# A minibinder against a Sphingomonadales OmpR family regulator

The target was a DNA-binding response regulator of the OmpR family from Sphingomonadales, possibly a single domain of it: MTFATSPARRSILIVEDEAMIAMMLEEFLETLGHQVRGVAATLTEARDRVRDGGFDLAILDCHLDGEEVWPIAEMLDRADIPFILSSGGAMDEVPAPFAGRPMLAKPYTIGTISDILAASGEK

The starting design was a 67-residue minibinder: ELPYVSVGQLERKLRDIVEEFRDTMTGAEFEAAEMAATVIRESEGNQPDLRALLRFLDRIHPRLAAQ

Backbone model:
């Protein structure tokens, strides 16, 4: 039993096209004890990262530089990798297959990130 | 051993960054700055949070200067 060493260490993929937001998320996740495996700013980069693997959880911005993130969500589901959706506003419509997935509303804080990760990462 | 970071220090640093680069910042960058301002206010003085925000601010300055 490793009770003293059960850190909430997730290896997390961030899919976010705005570099400053991705950088802020990275700092917050690392402060919470997680590892950021990478940041994908485009659909092509995200596909490559999911195929490469090496992460336990993804945070997906619902809008990715004029494209929708849902093909990535489908890939993650097929790989049995959990993900959290990130939403910036009222125009973010989530398709029925992904309704009910954990949603992190902007602006998020370290506290709201910590809470949603605890609910999502217990598996 | 870790340096103390205050909310006021971070607010001034963010304000100074925005003032320095406002003519070249994109709308998305302004939105990110507004988000950071919100997080600073809501940190309620939590030192780990404020130190993370300081590291963030130190990383974005050279990025904005390079564009």
């Amino acid at each position: 039993m490793t009770f003293a060493t059960s850190p909430a260490r997730r290896s997390i993929l961030i899919v976010e096209d705005e570099a400053m937001i991705a950088m802020m998320l990275e700092e917050f996740l690392e402060t919470l004890g997680h590892q950021v495996r990478g940041v994908a700013a485009t659909l092509t980069e995200a596909r490559d990262r999911v195929r490469d693997g090496g992460f336990d959880l993804a945070i997906l911005d619902c809008h990715l530089d004029g494209e929708e993130v849902w093909p990535i969500a489908e890939m993650l589901d097929r790989a049995d990798i959990p993900f959290i959706l990130s939403s910036g506003g009222a125009m973010d419509e989530v398709p029925a297959p992904f309704a009910g997935r954990p949603m992190l509303a902007k602006p998020y804080t370290i506290g709201t990130i910590s809470d949603i990760l605890a609910a999502s990462g217990e598996k | 051993e870790l340096p103390y970071v205050s909310v006021g220090q971070l607010e001034r640093k963010l304000r100074d960054i925005v003032e320095e680069f406002r003519d070249t910042m994109t709308g998305a960058e302004f939105e990110a700055a507004e988000m950071a301002a919100t997080v600073i206010r809501e940190s309620e003085g939590n030192q780990p949070d404020l130190r993370a925000l300081l590291r963030f601010l130190d990383r974005i300055h050279p990025r904005l200067a390079a564009q």

The site comprised a helical stretch of the target from A19 to T31, the loop residue E18 just before it, and the loop from K106 to T109 leading into helical I110. Target M20, I21, M23, M24 and F28 formed a hydrophobic surface, accompanied by the acidic E18, E26 and E27. Binder helix 2 lay against target E18, M20, I21, M24 and the loop around P107, while helix 3 followed the helical stretch and reached target I110.

All structures and binding outcomes here were predicted by computation, and none was measured experimentally. Each mutant was made from the working design, meaning the best one up to that point, and compared with it.

## The methionine surface and its borders

After R59W, the binder was predicted to hold the target far more loosely than the starting design did. Binder R59, on helix 3, had rested against target M23 and formed salt bridges with target E26 and E27. Tryptophan kept only the methionine contact, so the loss of charge pairing was the likely cost. Binder A36 and R63 also lost touch with target M24 and A19, respectively.

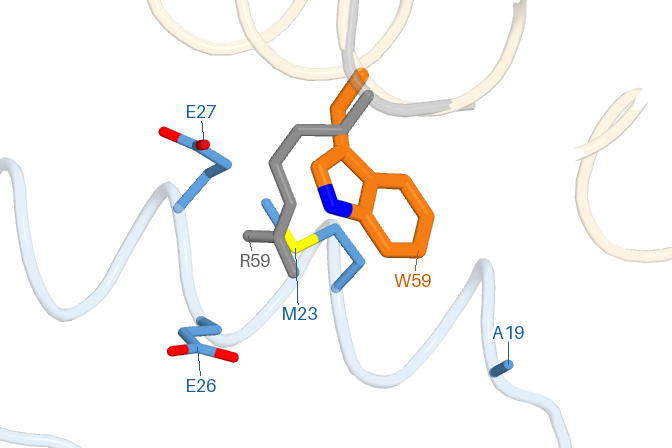
R59W is shown with the old side chain in gray, the new one in orange, and target A19, M23, E26 and E27 in blue. These views use one predicted model apiece and draw its polar contacts as dashes; the text goes by what most predictions agree on, which may be fewer bonds.

Relative to the starting design, A36I made the modelled interaction stronger, and this mutant became the working design. On helix 2, alanine had touched target M24, whereas isoleucine lay against target M20. Binder A32, L53 and F56 gained contacts with target E18, M24 and E27, respectively, while binder M35 left target M24. The larger hydrophobic side chain may have filled space beside the flexible methionines and seated both helices better.

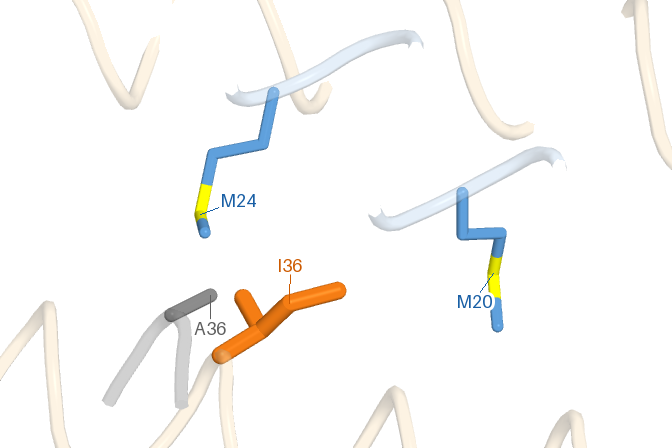
A36I is shown beside target M20 and M24.

With A32V in place, the binder was expected to bind much worse. Valine met the same target residues as alanine had from this helix 2 position: E18, M20 and I21. However, binder M35 lost target Y108, and binder L53 lost target M24. This suggested a fit so close that even a small branched side chain disturbed the packing elsewhere.

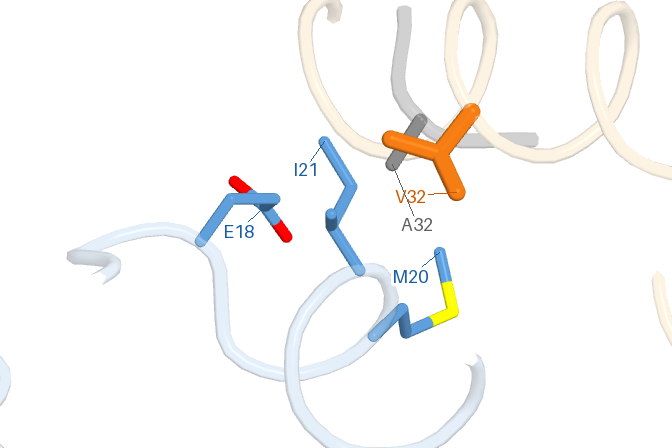
A32V is shown with target E18, M20 and I21.

After D49H, the binder's predicted hold was looser than that of the working design. Histidine preserved the contact between this helix 3 position and target I110, and added a hydrogen bond to the backbone of target G111. The contacts did not explain the decline, although the ring may have been awkward to accommodate there.

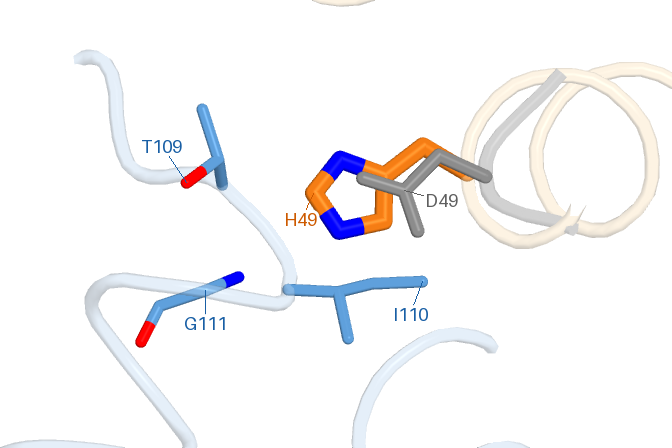
D49H is shown near target T109, I110 and G111.

Relative to the working design, A32F made the computed interaction far weaker. Phenylalanine stayed against target M20 and I21 but traded target E18 for M24. Binder M35 also picked up target M24, while losing target I21 and K106. As with valine, crowding was the likely problem, and it apparently outweighed any relief from separating the like charges of binder E29 and target E18.

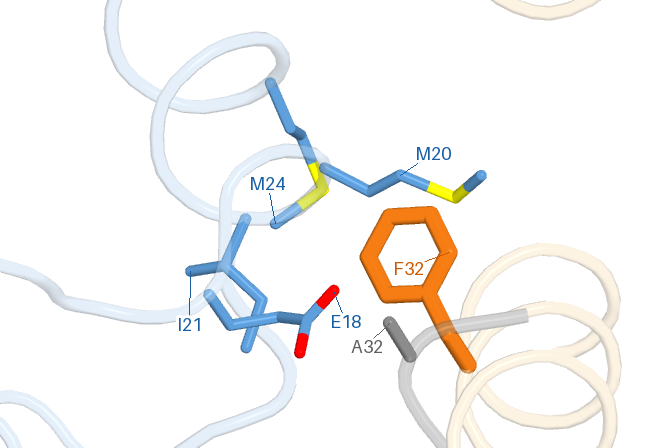
A32F is shown among target E18, M20, I21 and M24.

## Around target E27, F28 and the P107 loop

With R55L in place, the binder was predicted to bind worse. Binder R55, on helix 3, had made a salt bridge with target E27 and a hydrogen bond to target T31. Leucine could form neither and simply leaned on E27, while binder I60 lost target M23. Either the missing polar bonds or the fit of leucine itself could have contributed, and this mutant did not separate the two.

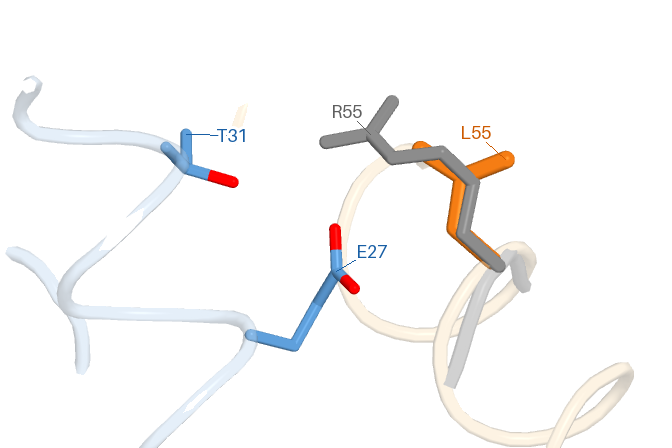
R55L is shown beside target E27 and T31.

After E42A, the modelled binder held on about as tightly as the working design, and the edit was not kept. The helix 2 glutamate had only grazed target P107 and T109, and alanine remained in marginal contact with T109. Binder M35 gained target M24. The long acidic side chain appeared to contribute little at this edge of the site.

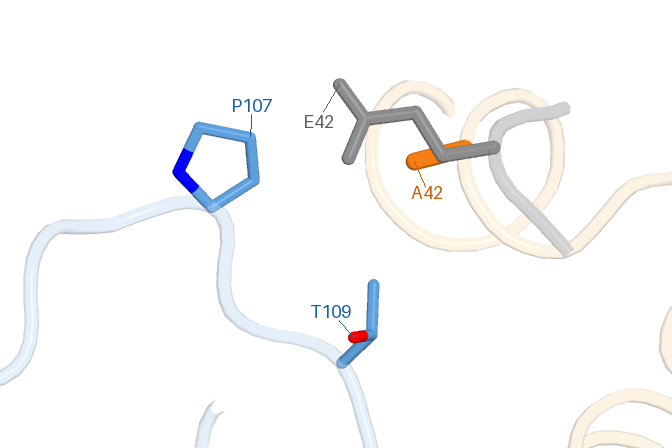
E42A is shown near target P107 and T109.

Compared with the working design, A52I weakened the predicted interaction. Alanine on helix 3 had sat against target F28. Isoleucine kept that contact and extended to target E27, T31 and I110, and binder M35 gained target M24. Touching more of the target was no advantage here, perhaps because the branched side chain crowded a spot where alanine allowed a close approach.

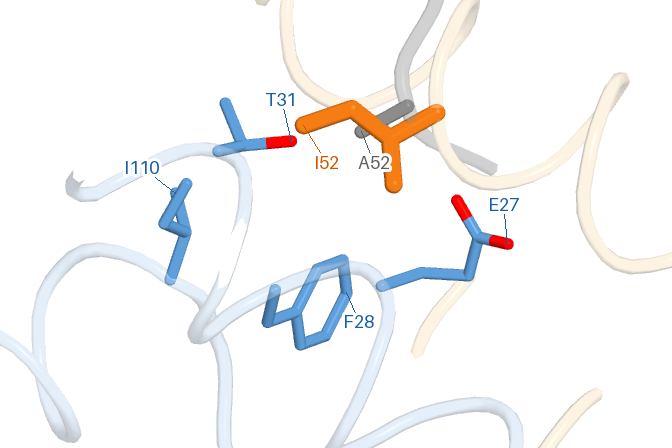
A52I is shown with target E27, F28, T31 and I110.

With V39L in place, much poorer binding was predicted. Valine on helix 2 had spanned target M24 and F28. Leucine retained M24 but left F28 for the target loop residues P107, Y108 and T109. Meanwhile, binder M35 lost target Y108 and binder T38 lost target P107. The longer side chain seemed to displace its neighbours from the loop while giving up its own aromatic partner.

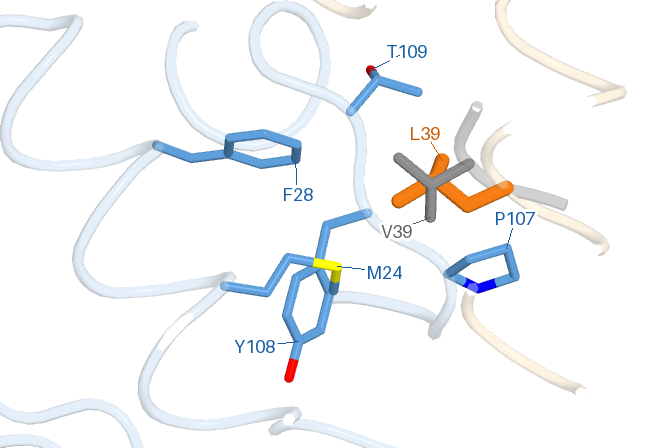
V39L is shown with target M24, F28, P107, Y108 and T109.

After D58R, the binder was expected to hold the target about as tightly as before, and the working design stayed unchanged. Neither aspartate nor arginine made a lasting target contact from this helix 3 position, which probably explained why reversing the charge mattered so little. Binder I60 lost target M23 without an evident penalty.

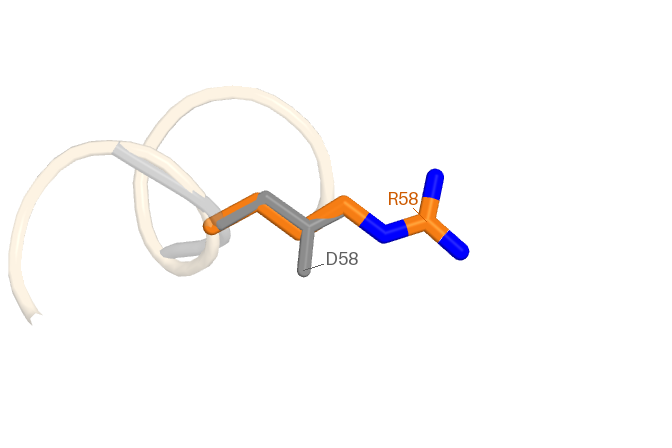
D58R is shown with no target residue close enough to be drawn.

Relative to the working design, V39Y made the modelled interaction far weaker. Tyrosine touched target F28 and I110, in place of valine's M24 and F28, and the binder shifted on the target. Binder A32 moved from target E18 and I21 to M24, while binder A28 took up the vacated contacts. Together with the leucine result, this suggested that position 39 had little room for anything larger than valine.

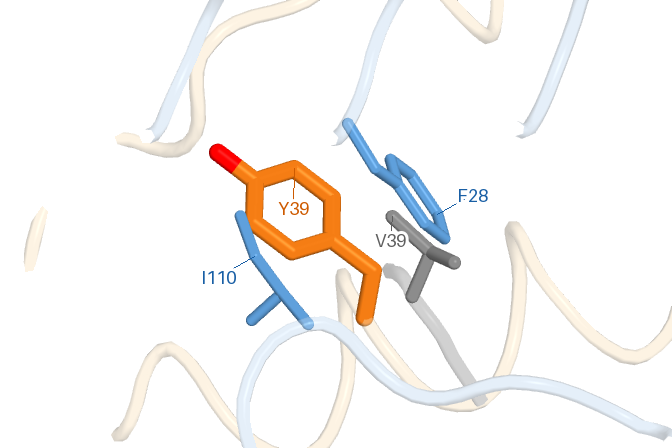
V39Y is shown with target F28 and I110, with the old binder laid onto the new pose.

With L53F in place, the binder was computed to bind worse. Leucine on helix 3 had contacted target M24 and F28, but phenylalanine reached only F28. Binder V39 also left target M24 and met target Y108 and T109, and binder I60 lost target M23. The rigid aromatic ring may have disrupted the packing that the two helices shared over this hydrophobic patch.

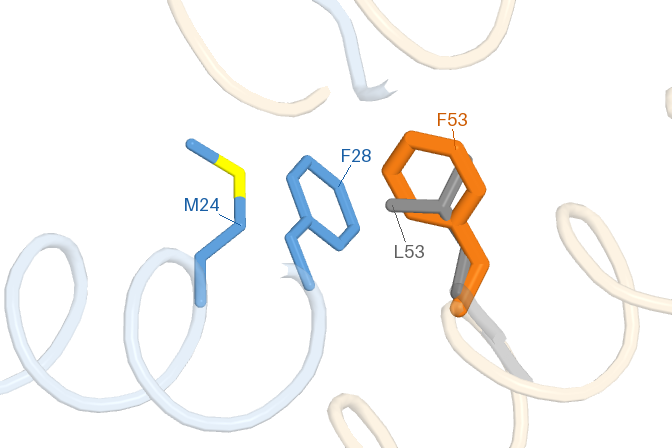
L53F is shown beside target M24 and F28.

## Around target M20

After A32K, the predicted hold on the target was far looser than in the working design. Of alanine's contacts with target E18, M20 and I21, lysine kept only M20, and it formed no salt bridge with E18. Binder M35 lost target K106 and Y108, and binder E29 moved away from target E18. Branched, aromatic and charged replacements had all fared much worse than alanine, pointing to size as their shared problem.

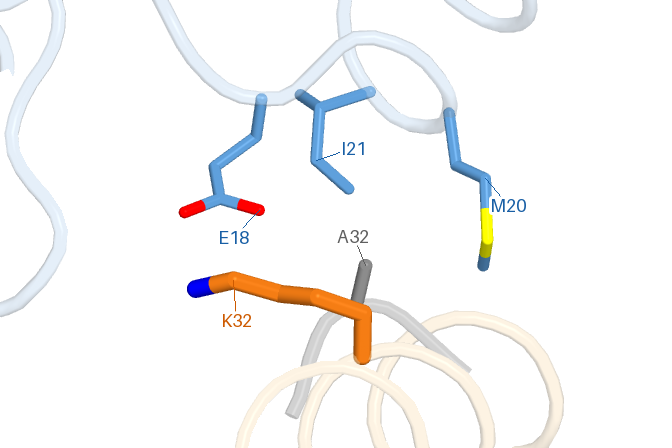
A32K is shown with target E18, M20 and I21.

Against the working design, A33L made the computed interaction weaker. Alanine on helix 2 had just brushed target M20, whereas leucine settled against it, and binder E29 no longer lay near the like charge of target E18. Both changes looked favorable, so the contacts left this result unexplained.

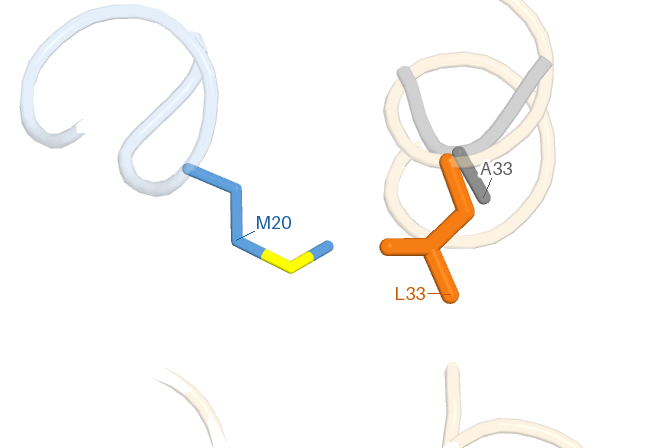
A33L is shown next to target M20.

With F56A in place, the binder was predicted to bind better, and the edit joined A36I in the working design. Phenylalanine on helix 3 had spread across target M20, M23, M24 and E27, while alanine touched only M24. Binder M35 gained target M24, and binder A52 gained target E27. Despite its broad contact, the ring may have acted as a wedge, so that removing it let the surrounding residues fit more comfortably.

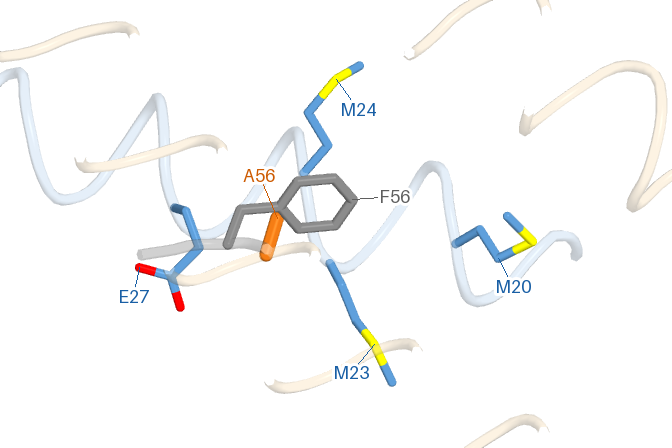
F56A is shown with target M20, M23, M24 and E27.

## Along binder helix 3

After D49A, the modelled binder held the target more tightly, and the working design became A36I/D49A/F56A. Alanine touched target I110 just as aspartate had, so the contacts alone offered no explanation. A small nonpolar side chain probably suited that hydrophobic neighbour, and alanine also tends to stabilize helices. Since histidine had fared worse than aspartate, merely removing the negative charge did not seem sufficient.

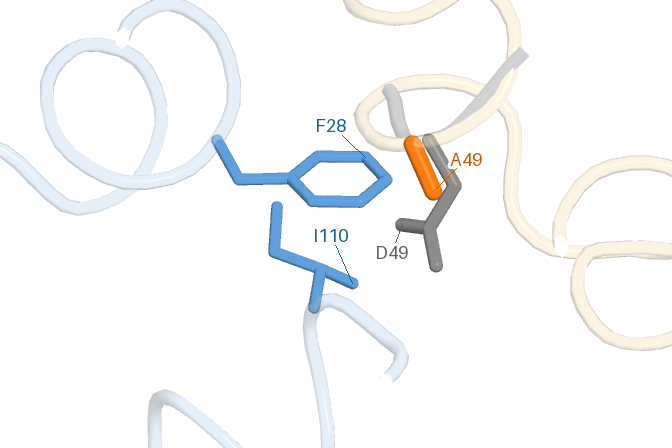
D49A is shown near target F28 and I110.

Relative to this working design, L53I made the predicted interaction neither stronger nor weaker, and leucine was retained. Isoleucine kept target F28 but lost target M24, where binder I36 also replaced binder M35 as a partner. Phenylalanine at position 53 had likewise lost target M24, so its poorer result more likely reflected bulk or shape than that contact alone.

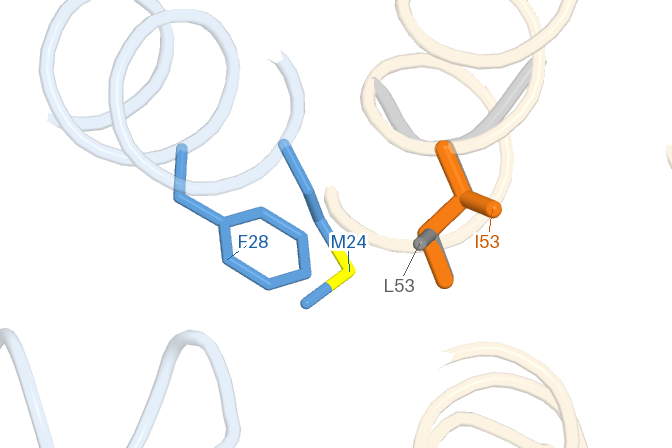
L53I is shown beside target M24 and F28.

With R63P in place, the binder was expected to bind worse. Arginine near the end of helix 3 had lain against target A19 and M23, whereas proline made no persistent contact. Binder A56 gained target M23, apparently without making up the loss. Proline also lacks the backbone amide hydrogen needed for helical hydrogen bonding and may have distorted this turn.

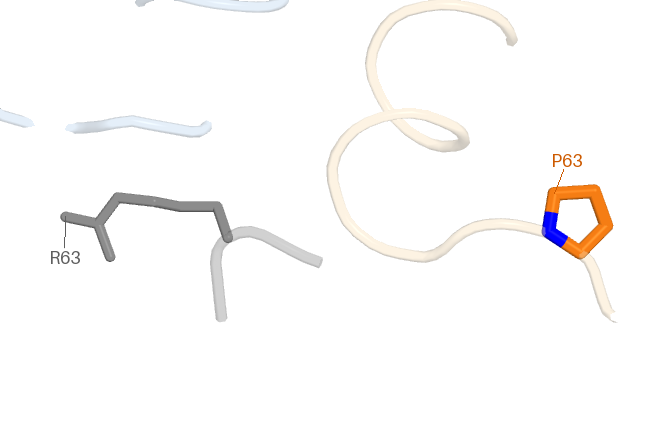
R63P is shown with the old binder laid onto the new pose and no target residue close enough to be drawn.

After R55I, the computed hold was about as tight as that of the working design, which kept its arginine. Isoleucine stayed against target E27 but gave up the salt bridge to it and the hydrogen bond to target T31. Those bonds therefore seemed dispensable here. Leucine had lost them too and fared worse, a difference that could have come from side-chain shape or from the D49A/F56A edits adopted in between.

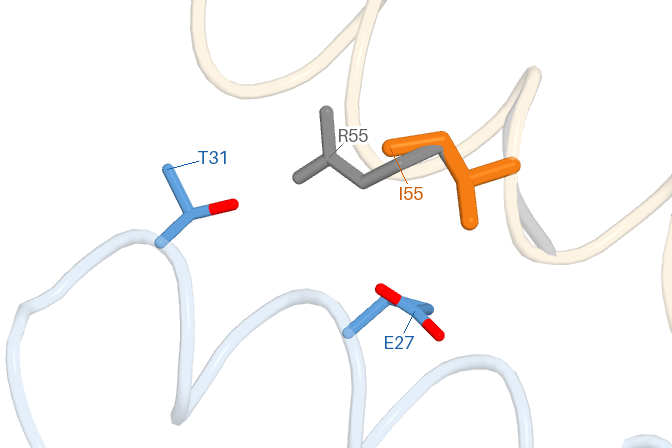
R55I is shown with target E27 and T31.

## The whole interface

The best design overall was A36I/D49A/F56A. It was predicted to bind far better than the starting design, and its interface was modelled with confidence.

Its sequence was: ELPYVSVGQLERKLRDIVEEFRDTMTGAEFEAAEMIATVIRESEGNQPALRALLRALDRIHPRLAAQ

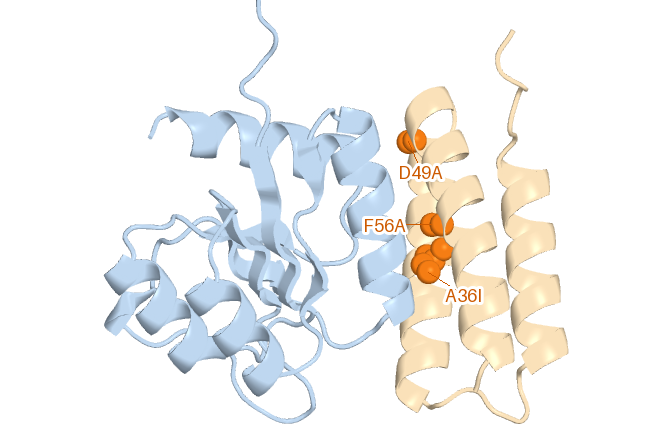
The whole final complex is shown with the target in pale blue, the binder in pale orange and the side chains that differ from the start as orange spheres.

The predictions favored compact hydrophobic side chains over the target's methionines and F28. On binder helix 2, this meant alanine at 32 against target E18, M20 and I21, isoleucine at 36 against target M20, and valine at 39 across target M24 and F28. Binder M35 and T38 covered the target's P107 loop, although neither was varied. On helix 3, alanine was favored at 49, 52 and 56, with leucine or isoleucine at 53 against target F28.

Around this core, the predictions favored arginine at binder position 59, paired with target E26 and E27, and arginine over proline at 63. Binder position 55 accepted arginine or isoleucine, and positions 42 and 58 tolerated the edits tried. The binder changes most strongly disfavored were larger side chains at 32 or 39 and tryptophan at 59. Others to avoid were leucine at 33 or 55, histidine at 49, isoleucine at 52 and phenylalanine at 53 or 56. Across the modelled site, a close fit appeared to matter more than how much of the target a side chain could touch.